# Fitting an antibody to a DRBM domain-containing protein

A surface that mixes greasy side chains with exposed backbone poses a chemical problem: a binder must cover the former without stranding the polar groups of the latter. The site on this DRBM domain-containing protein from Coniophora puteana was such a surface, with helical leucines and a phenylalanine beside glycine-containing loops and an arginine on a strand.

Target sequence: MAEKKLPLHQAQNTGMPNGQHNKMDLNNFLQSLPNGSLLKASGASWGMAEKGPDHDRIWRATLTIAGRTWHGEARTKRDAEDVAAAEALAALKNQ

Starting antibody Fv: VH: QVQLQESGPGLVAPSQSLSITCTVSGFSLSSSIINWVRQPPGKGLEWLGMISSDGTAGYNSALKSRLSISKDNSKSQVFLKMNSLHTDDTARYYCARIEPMESTYWGQGTTVTVSS VL: DIVLTQSPASLSASVGETVTITCRASGNVIGYLAWYQQKQGKSPQLLVYYASTLADGVPSRFSGSGSGTQYSLKINSLQPDDFGSYYCQHLFDVQTFGGGTKLEIK

Residues are numbered sequentially along each chain, not by an antibody convention. Every structure and outcome here came from computational prediction, and none was measured in a laboratory.

## Round 1: heavy-chain A57L

With A57L in CDR-H2, the antibody was predicted to bind worse than the starting design, which remained the current lead. Alanine only grazed the target's Asn35, and leucine did no more. The added bulk found nothing new to cover, though the contacts did not explain the penalty.

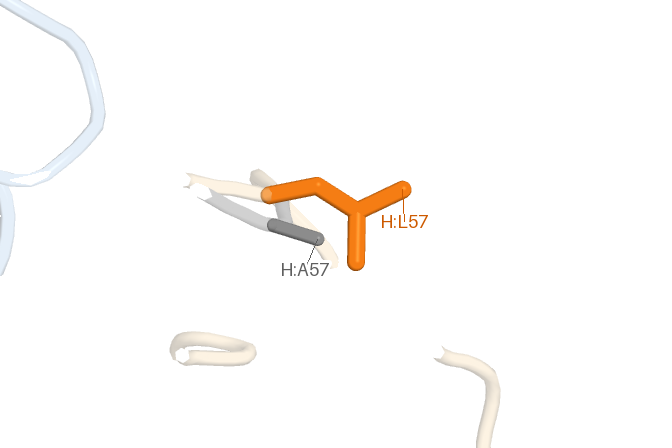
Heavy-chain A57L is shown with the old side chain gray and the new one orange; target residues, blue in these close-ups, are too distant to appear here. Each close-up shows one of several predicted models, with close polar atoms joined by dashes; only those that persist from model to model count as bonds in the text.

## Round 2: light-chain G31N

Computed binding was essentially unchanged by G31N in CDR-L1, and the substitution was not kept. Neither glycine nor asparagine made steady contact with the target, although neighboring light-chain Tyr32 lost its contact with target Arg68.

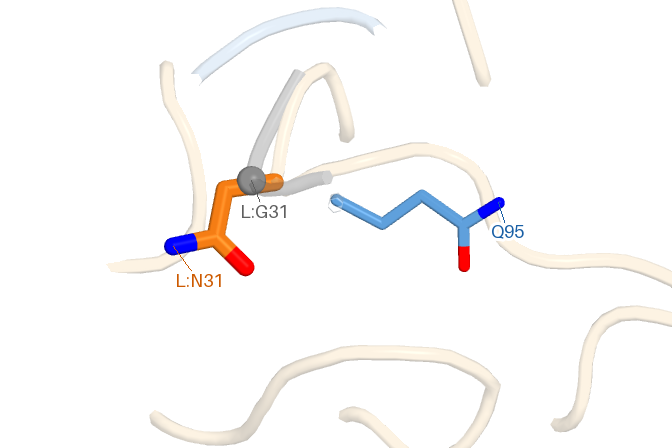
Light-chain G31N is shown with target Gln95.

## Round 3: heavy-chain G58A + light-chain G31P + F92W

This combination was expected to be a weaker binder and was dropped. Beforehand, heavy-chain Gly58 in CDR-H2 brushed target Asn35 and Gly36, while light-chain Gly31 had no steady partner. Light-chain Phe92 in CDR-L3 lay against target Leu39 and hydrogen-bonded through its backbone to Ser37. The variant could not be placed reliably on the target, and no single substitution could be blamed.

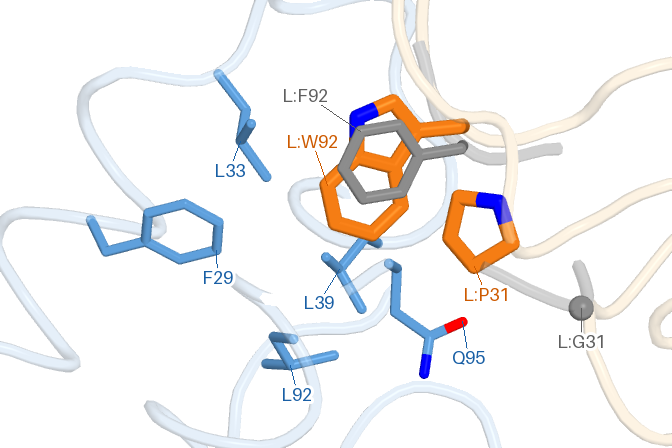
Light-chain F92W and G31P are shown with target Phe29, Leu33, Leu39, Leu92 and Gln95.

## Round 4: light-chain Y50H

The modelled interface improved with Y50H in CDR-L2, making this the current lead. Tyrosine had touched and hydrogen-bonded to target Arg68. Histidine stayed against Arg68, added contact with Gly67 and hydrogen-bonded to the backbone of Ala66.

Two further hydrogen bonds appeared: the light-chain Ile30 backbone to target Arg68, and light-chain Tyr32 to the target Ile65 backbone. The shorter ring probably let the light chain settle more snugly against this loop.

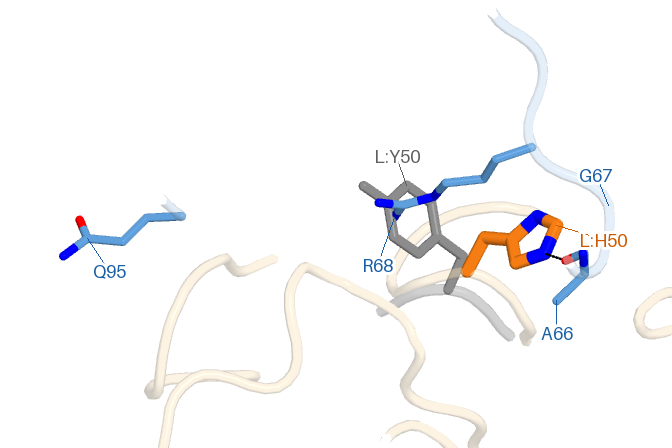
Light-chain Y50H is shown with target Ala66, Gly67, Arg68 and Gln95.

## Round 5: light-chain F92L

Predicted affinity was lower with F92L, so phenylalanine stayed. In the current lead, its ring reached target Phe29, Leu33 and Leu39. Leucine preserved the backbone hydrogen bond to Ser37, but of that hydrophobic cluster it touched only Leu39. Being greasy was apparently insufficient without the reach of an aromatic ring.

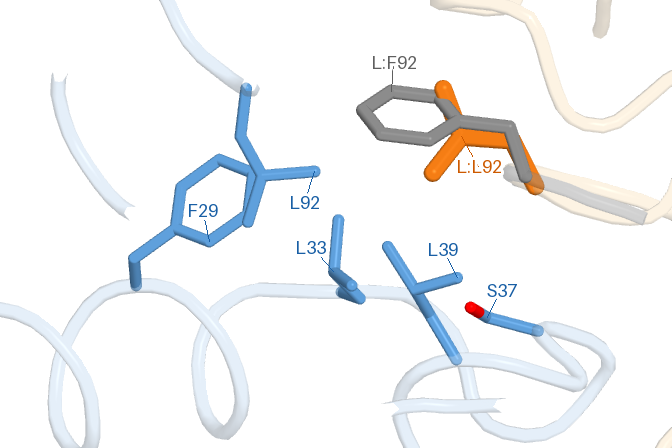
Light-chain F92L is shown with target Phe29, Leu33, Ser37, Leu39 and Leu92.

## Round 6: heavy-chain G58A

On its own, G58A made computed binding fall sharply, and it was discarded. Glycine had only skimmed target Asn35 and Gly36, yet with alanine no dependable binding arrangement emerged. A methyl group may have crowded that loop or disturbed a backbone shape that favored glycine. This substitution could also have contributed to the result in round 3.

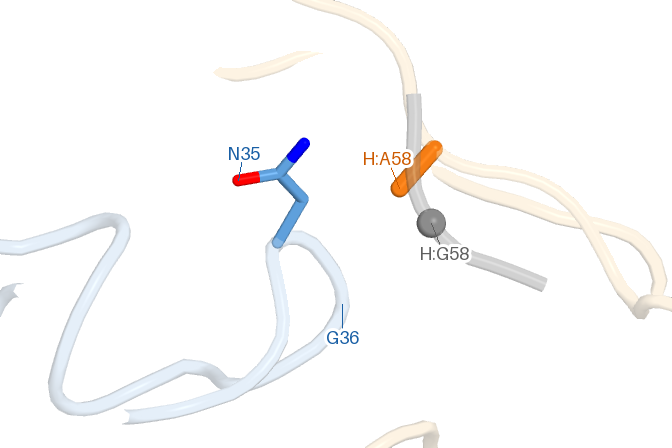
Heavy-chain G58A is shown with target Asn35 and Gly36.

## Round 7: heavy-chain A57T + M101L + light-chain I30F

These substitutions together were predicted to bind far worse and were not adopted. In the current lead, heavy-chain Ala57 grazed target Asn35, and Met101 in CDR-H3 rested on target Ala66. Light-chain Ile30 in CDR-L1 touched target Leu92 and made its backbone hydrogen bond to Arg68. The variant's placement was too uncertain to reveal new contacts or identify a culprit.

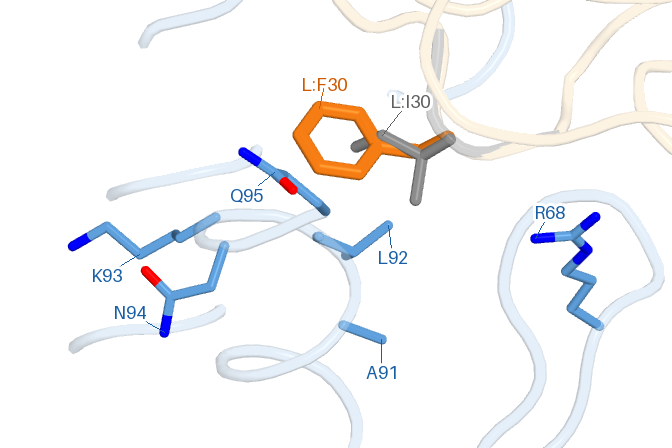
Light-chain I30F, laid onto the earlier design's pose, is shown with target Arg68, Ala91, Leu92, Lys93, Asn94 and Gln95.

## Round 8: light-chain I30F + Y32F

This CDR-L1 pair was expected to be a stronger binder and became the current lead. Phe30 retained isoleucine's contacts with target Arg68 and Leu92 and extended to Lys93. Phe32 gave up tyrosine's hydrogen bond to the target Ile65 backbone but still sat against Leu39, Ala66, Arg68 and Leu92.

Broader nonpolar coverage plausibly outweighed the lost bond, though neither substitution was tested alone. The result also cast suspicion on the heavy-chain substitutions of round 7.

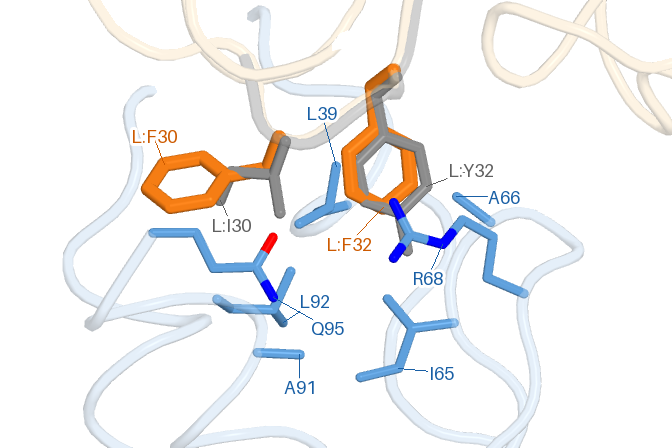
Light-chain Y32F and I30F are shown with target Leu39, Ile65, Ala66, Arg68, Ala91, Leu92 and Gln95.

## Round 9: light-chain F30D + D93T

The modelled interface deteriorated severely with this pair, which was set aside. Asp30 lost phenylalanine's contacts with target Leu92 and Lys93 and the backbone hydrogen bond to Arg68, keeping only glancing touches. In CDR-L3, Thr93 merely skimmed target Gly36 and Ser37, whereas aspartate had leaned on Pro34.

Gains elsewhere, including a hydrogen bond from light-chain Asn28 to the target Asn94 backbone, did not compensate. Replacing a ring with a short, charged side chain beside a leucine seemed the likelier cause, but it was not isolated.

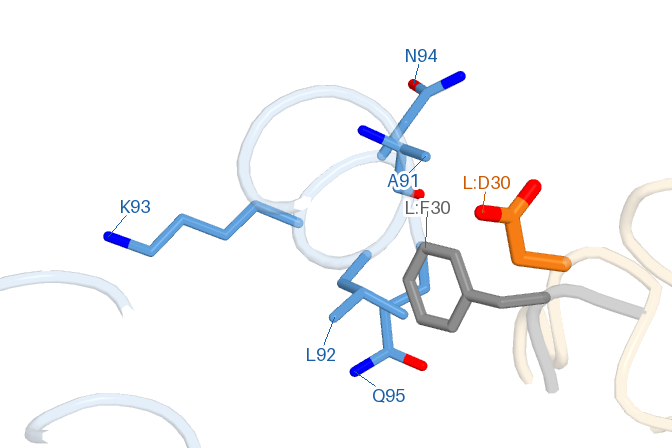
Light-chain F30D is shown with target Ala91, Leu92, Lys93, Asn94 and Gln95.

## Round 10: heavy-chain M50Q + S52L + light-chain G31D

Predicted affinity was much lower for this trio, so the current lead stood. In CDR-H2, Met50 had covered target Gly36 and Ala41. Glutamine kept Gly36 and hydrogen-bonded to the backbones of Asn35 and Ser37, but lost Ala41. Heavy-chain Leu52 touched target Ala41 as serine had, and light-chain Asp31, like glycine, only grazed target Arg68. Light-chain Phe92 also slipped off target Leu33.

The new hydrogen bonds may not have repaid the cost of stripping water from glutamine, although any of the substitutions could have been responsible.

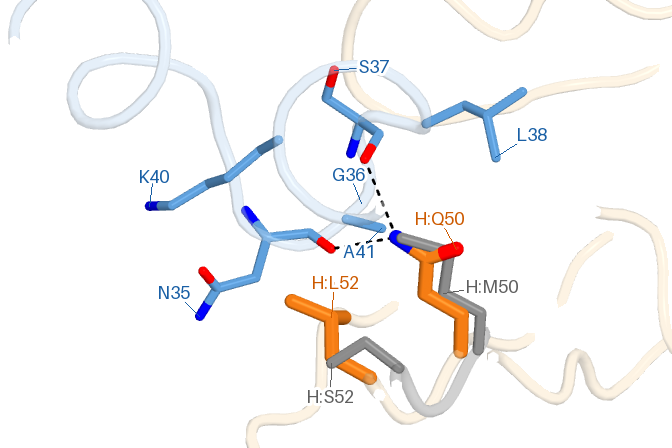
Heavy-chain M50Q and S52L are shown with target Asn35, Gly36, Ser37, Leu38, Lys40 and Ala41.

## Round 11: light-chain D93G

D93G left predicted affinity about level and was not retained. Aspartate's contact with target Pro34 gave way to faint touches on Pro34, Gly36 and Ser37. That side chain apparently contributed little, which pointed further toward F30D in round 9.

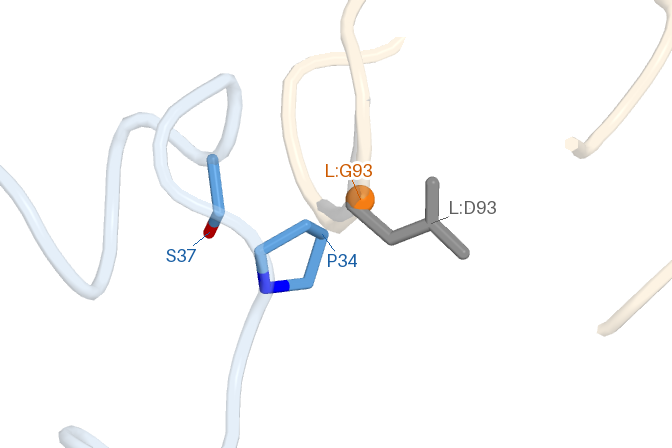
Light-chain D93G is shown with target Pro34 and Ser37.

## Round 12: light-chain F92Y

Computed binding went up with F92Y, and this variant took over as the current lead. Tyrosine kept the contacts with target Phe29 and Leu39 and the backbone hydrogen bond to Ser37. It lost Leu33 but gained a hydrogen bond to the backbone of target Leu92. The hydroxyl probably supplied a polar anchor while the ring preserved the reach to Phe29 that leucine had lacked.

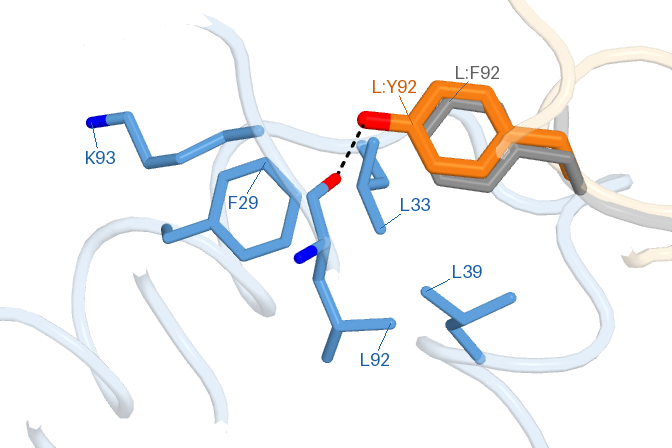
Light-chain F92Y is shown with target Phe29, Leu33, Leu39, Leu92 and Lys93.

## Round 13: light-chain D93G

Repeated alongside light-chain Tyr92, D93G was predicted to bind about as well as the current lead, and aspartate stayed. Glycine again traded the contact with target Pro34 for glancing ones along the same loop.

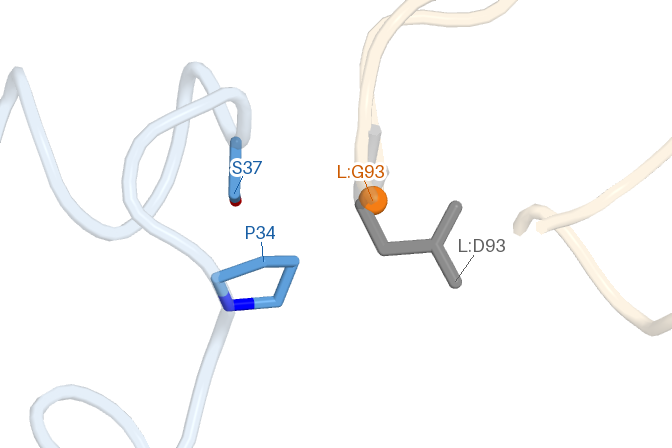
Light-chain D93G is shown beside target Pro34 and Ser37.

## Round 14: heavy-chain S53K + E102G + light-chain D93K

This set was predicted to bind better and was carried forward as the current lead. Heavy-chain positions 53 (CDR-H2) and 102 (CDR-H3) had no steady target contact before or after, and light-chain Lys93 met target Pro34 as aspartate had.

Nearby heavy-chain contacts shifted: Pro100 gained target Ala66, Met101 exchanged Leu38 for Gly67, and Ser52 left Ala41. Glycine may have let CDR-H3 resettle, but the same Ala66 and Gly67 contacts had appeared in round 9. The contacts therefore offered no clear explanation, and no substitution could be credited individually.

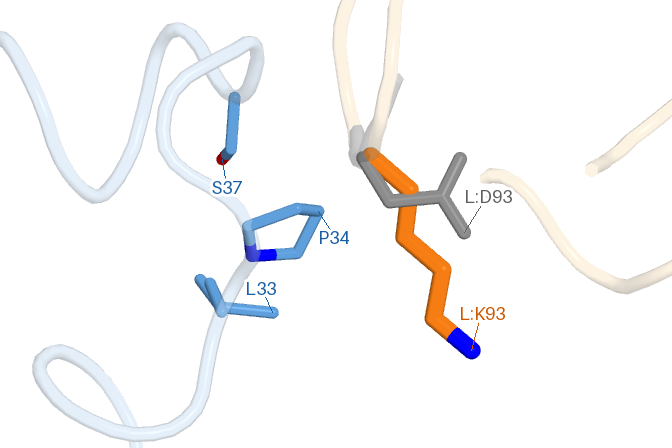
Light-chain D93K is shown with target Leu33, Pro34 and Ser37.

## Round 15: heavy-chain I98L + light-chain G31S

The modelled interface held roughly steady with this pair, which was not kept. Neither isoleucine nor leucine at heavy-chain position 98 in CDR-H3 engaged the target consistently. Light-chain Ser31 just brushed target Arg68, where glycine had no steady contact.

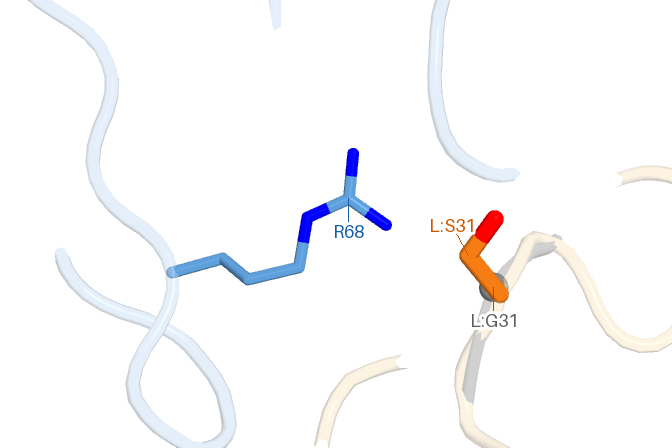
Light-chain G31S is shown with target Arg68.

## The final design and what the target favored

The best design came from round 14. It carried heavy-chain S53K + E102G and light-chain I30F + Y32F + Y50H + F92Y + D93K. Its interface was modelled with confidence, and it was expected to be a far stronger binder than the starting antibody.

Final sequence: VH: QVQLQESGPGLVAPSQSLSITCTVSGFSLSSSIINWVRQPPGKGLEWLGMISKDGTAGYNSALKSRLSISKDNSKSQVFLKMNSLHTDDTARYYCARIEPMGSTYWGQGTTVTVSS VL: DIVLTQSPASLSASVGETVTITCRASGNVFGFLAWYQQKQGKSPQLLVYHASTLADGVPSRFSGSGSGTQYSLKINSLQPDDFGSYYCQHLYKVQTFGGGTKLEIK

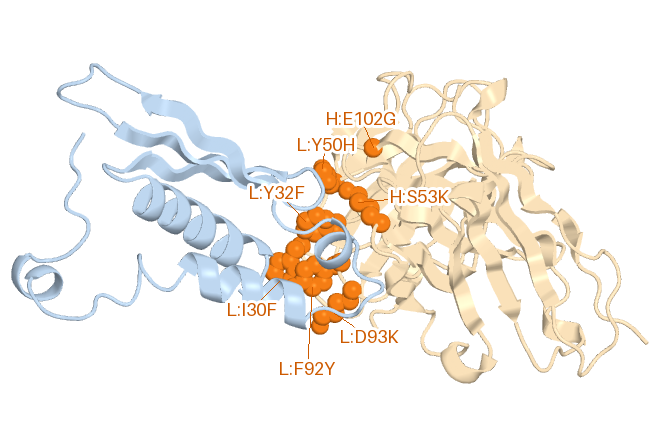
The whole final complex is shown with the target pale blue, the binder pale orange and side chains that differ from the start as orange spheres.

The predictions favored light-chain rings over the target's hydrophobic patch: phenylalanines at 30 and 32, adopted together, around target Leu92, and tyrosine at 92 against target Phe29 and Leu39. They also favored rings able to hydrogen-bond to exposed target backbone, as light-chain His50 did at Ala66 and Tyr92 did at Leu92.

Supporting contacts remained largely nonpolar. Heavy-chain Ile33, Trp47 and Met50 covered target Gly36 and Ala41 between them, while heavy-chain Pro100 and light-chain Leu91 met target Leu38. Light-chain position 93 tolerated varied side chains, and position 31 offered no evident gain.

The predictions argued against enlarging heavy-chain Gly58, placing leucine at heavy-chain 57, or giving up the ring at light-chain 92. Less certainly, because they were tested only in combinations, they disfavored aspartate at light-chain 30 and glutamine at heavy-chain 50.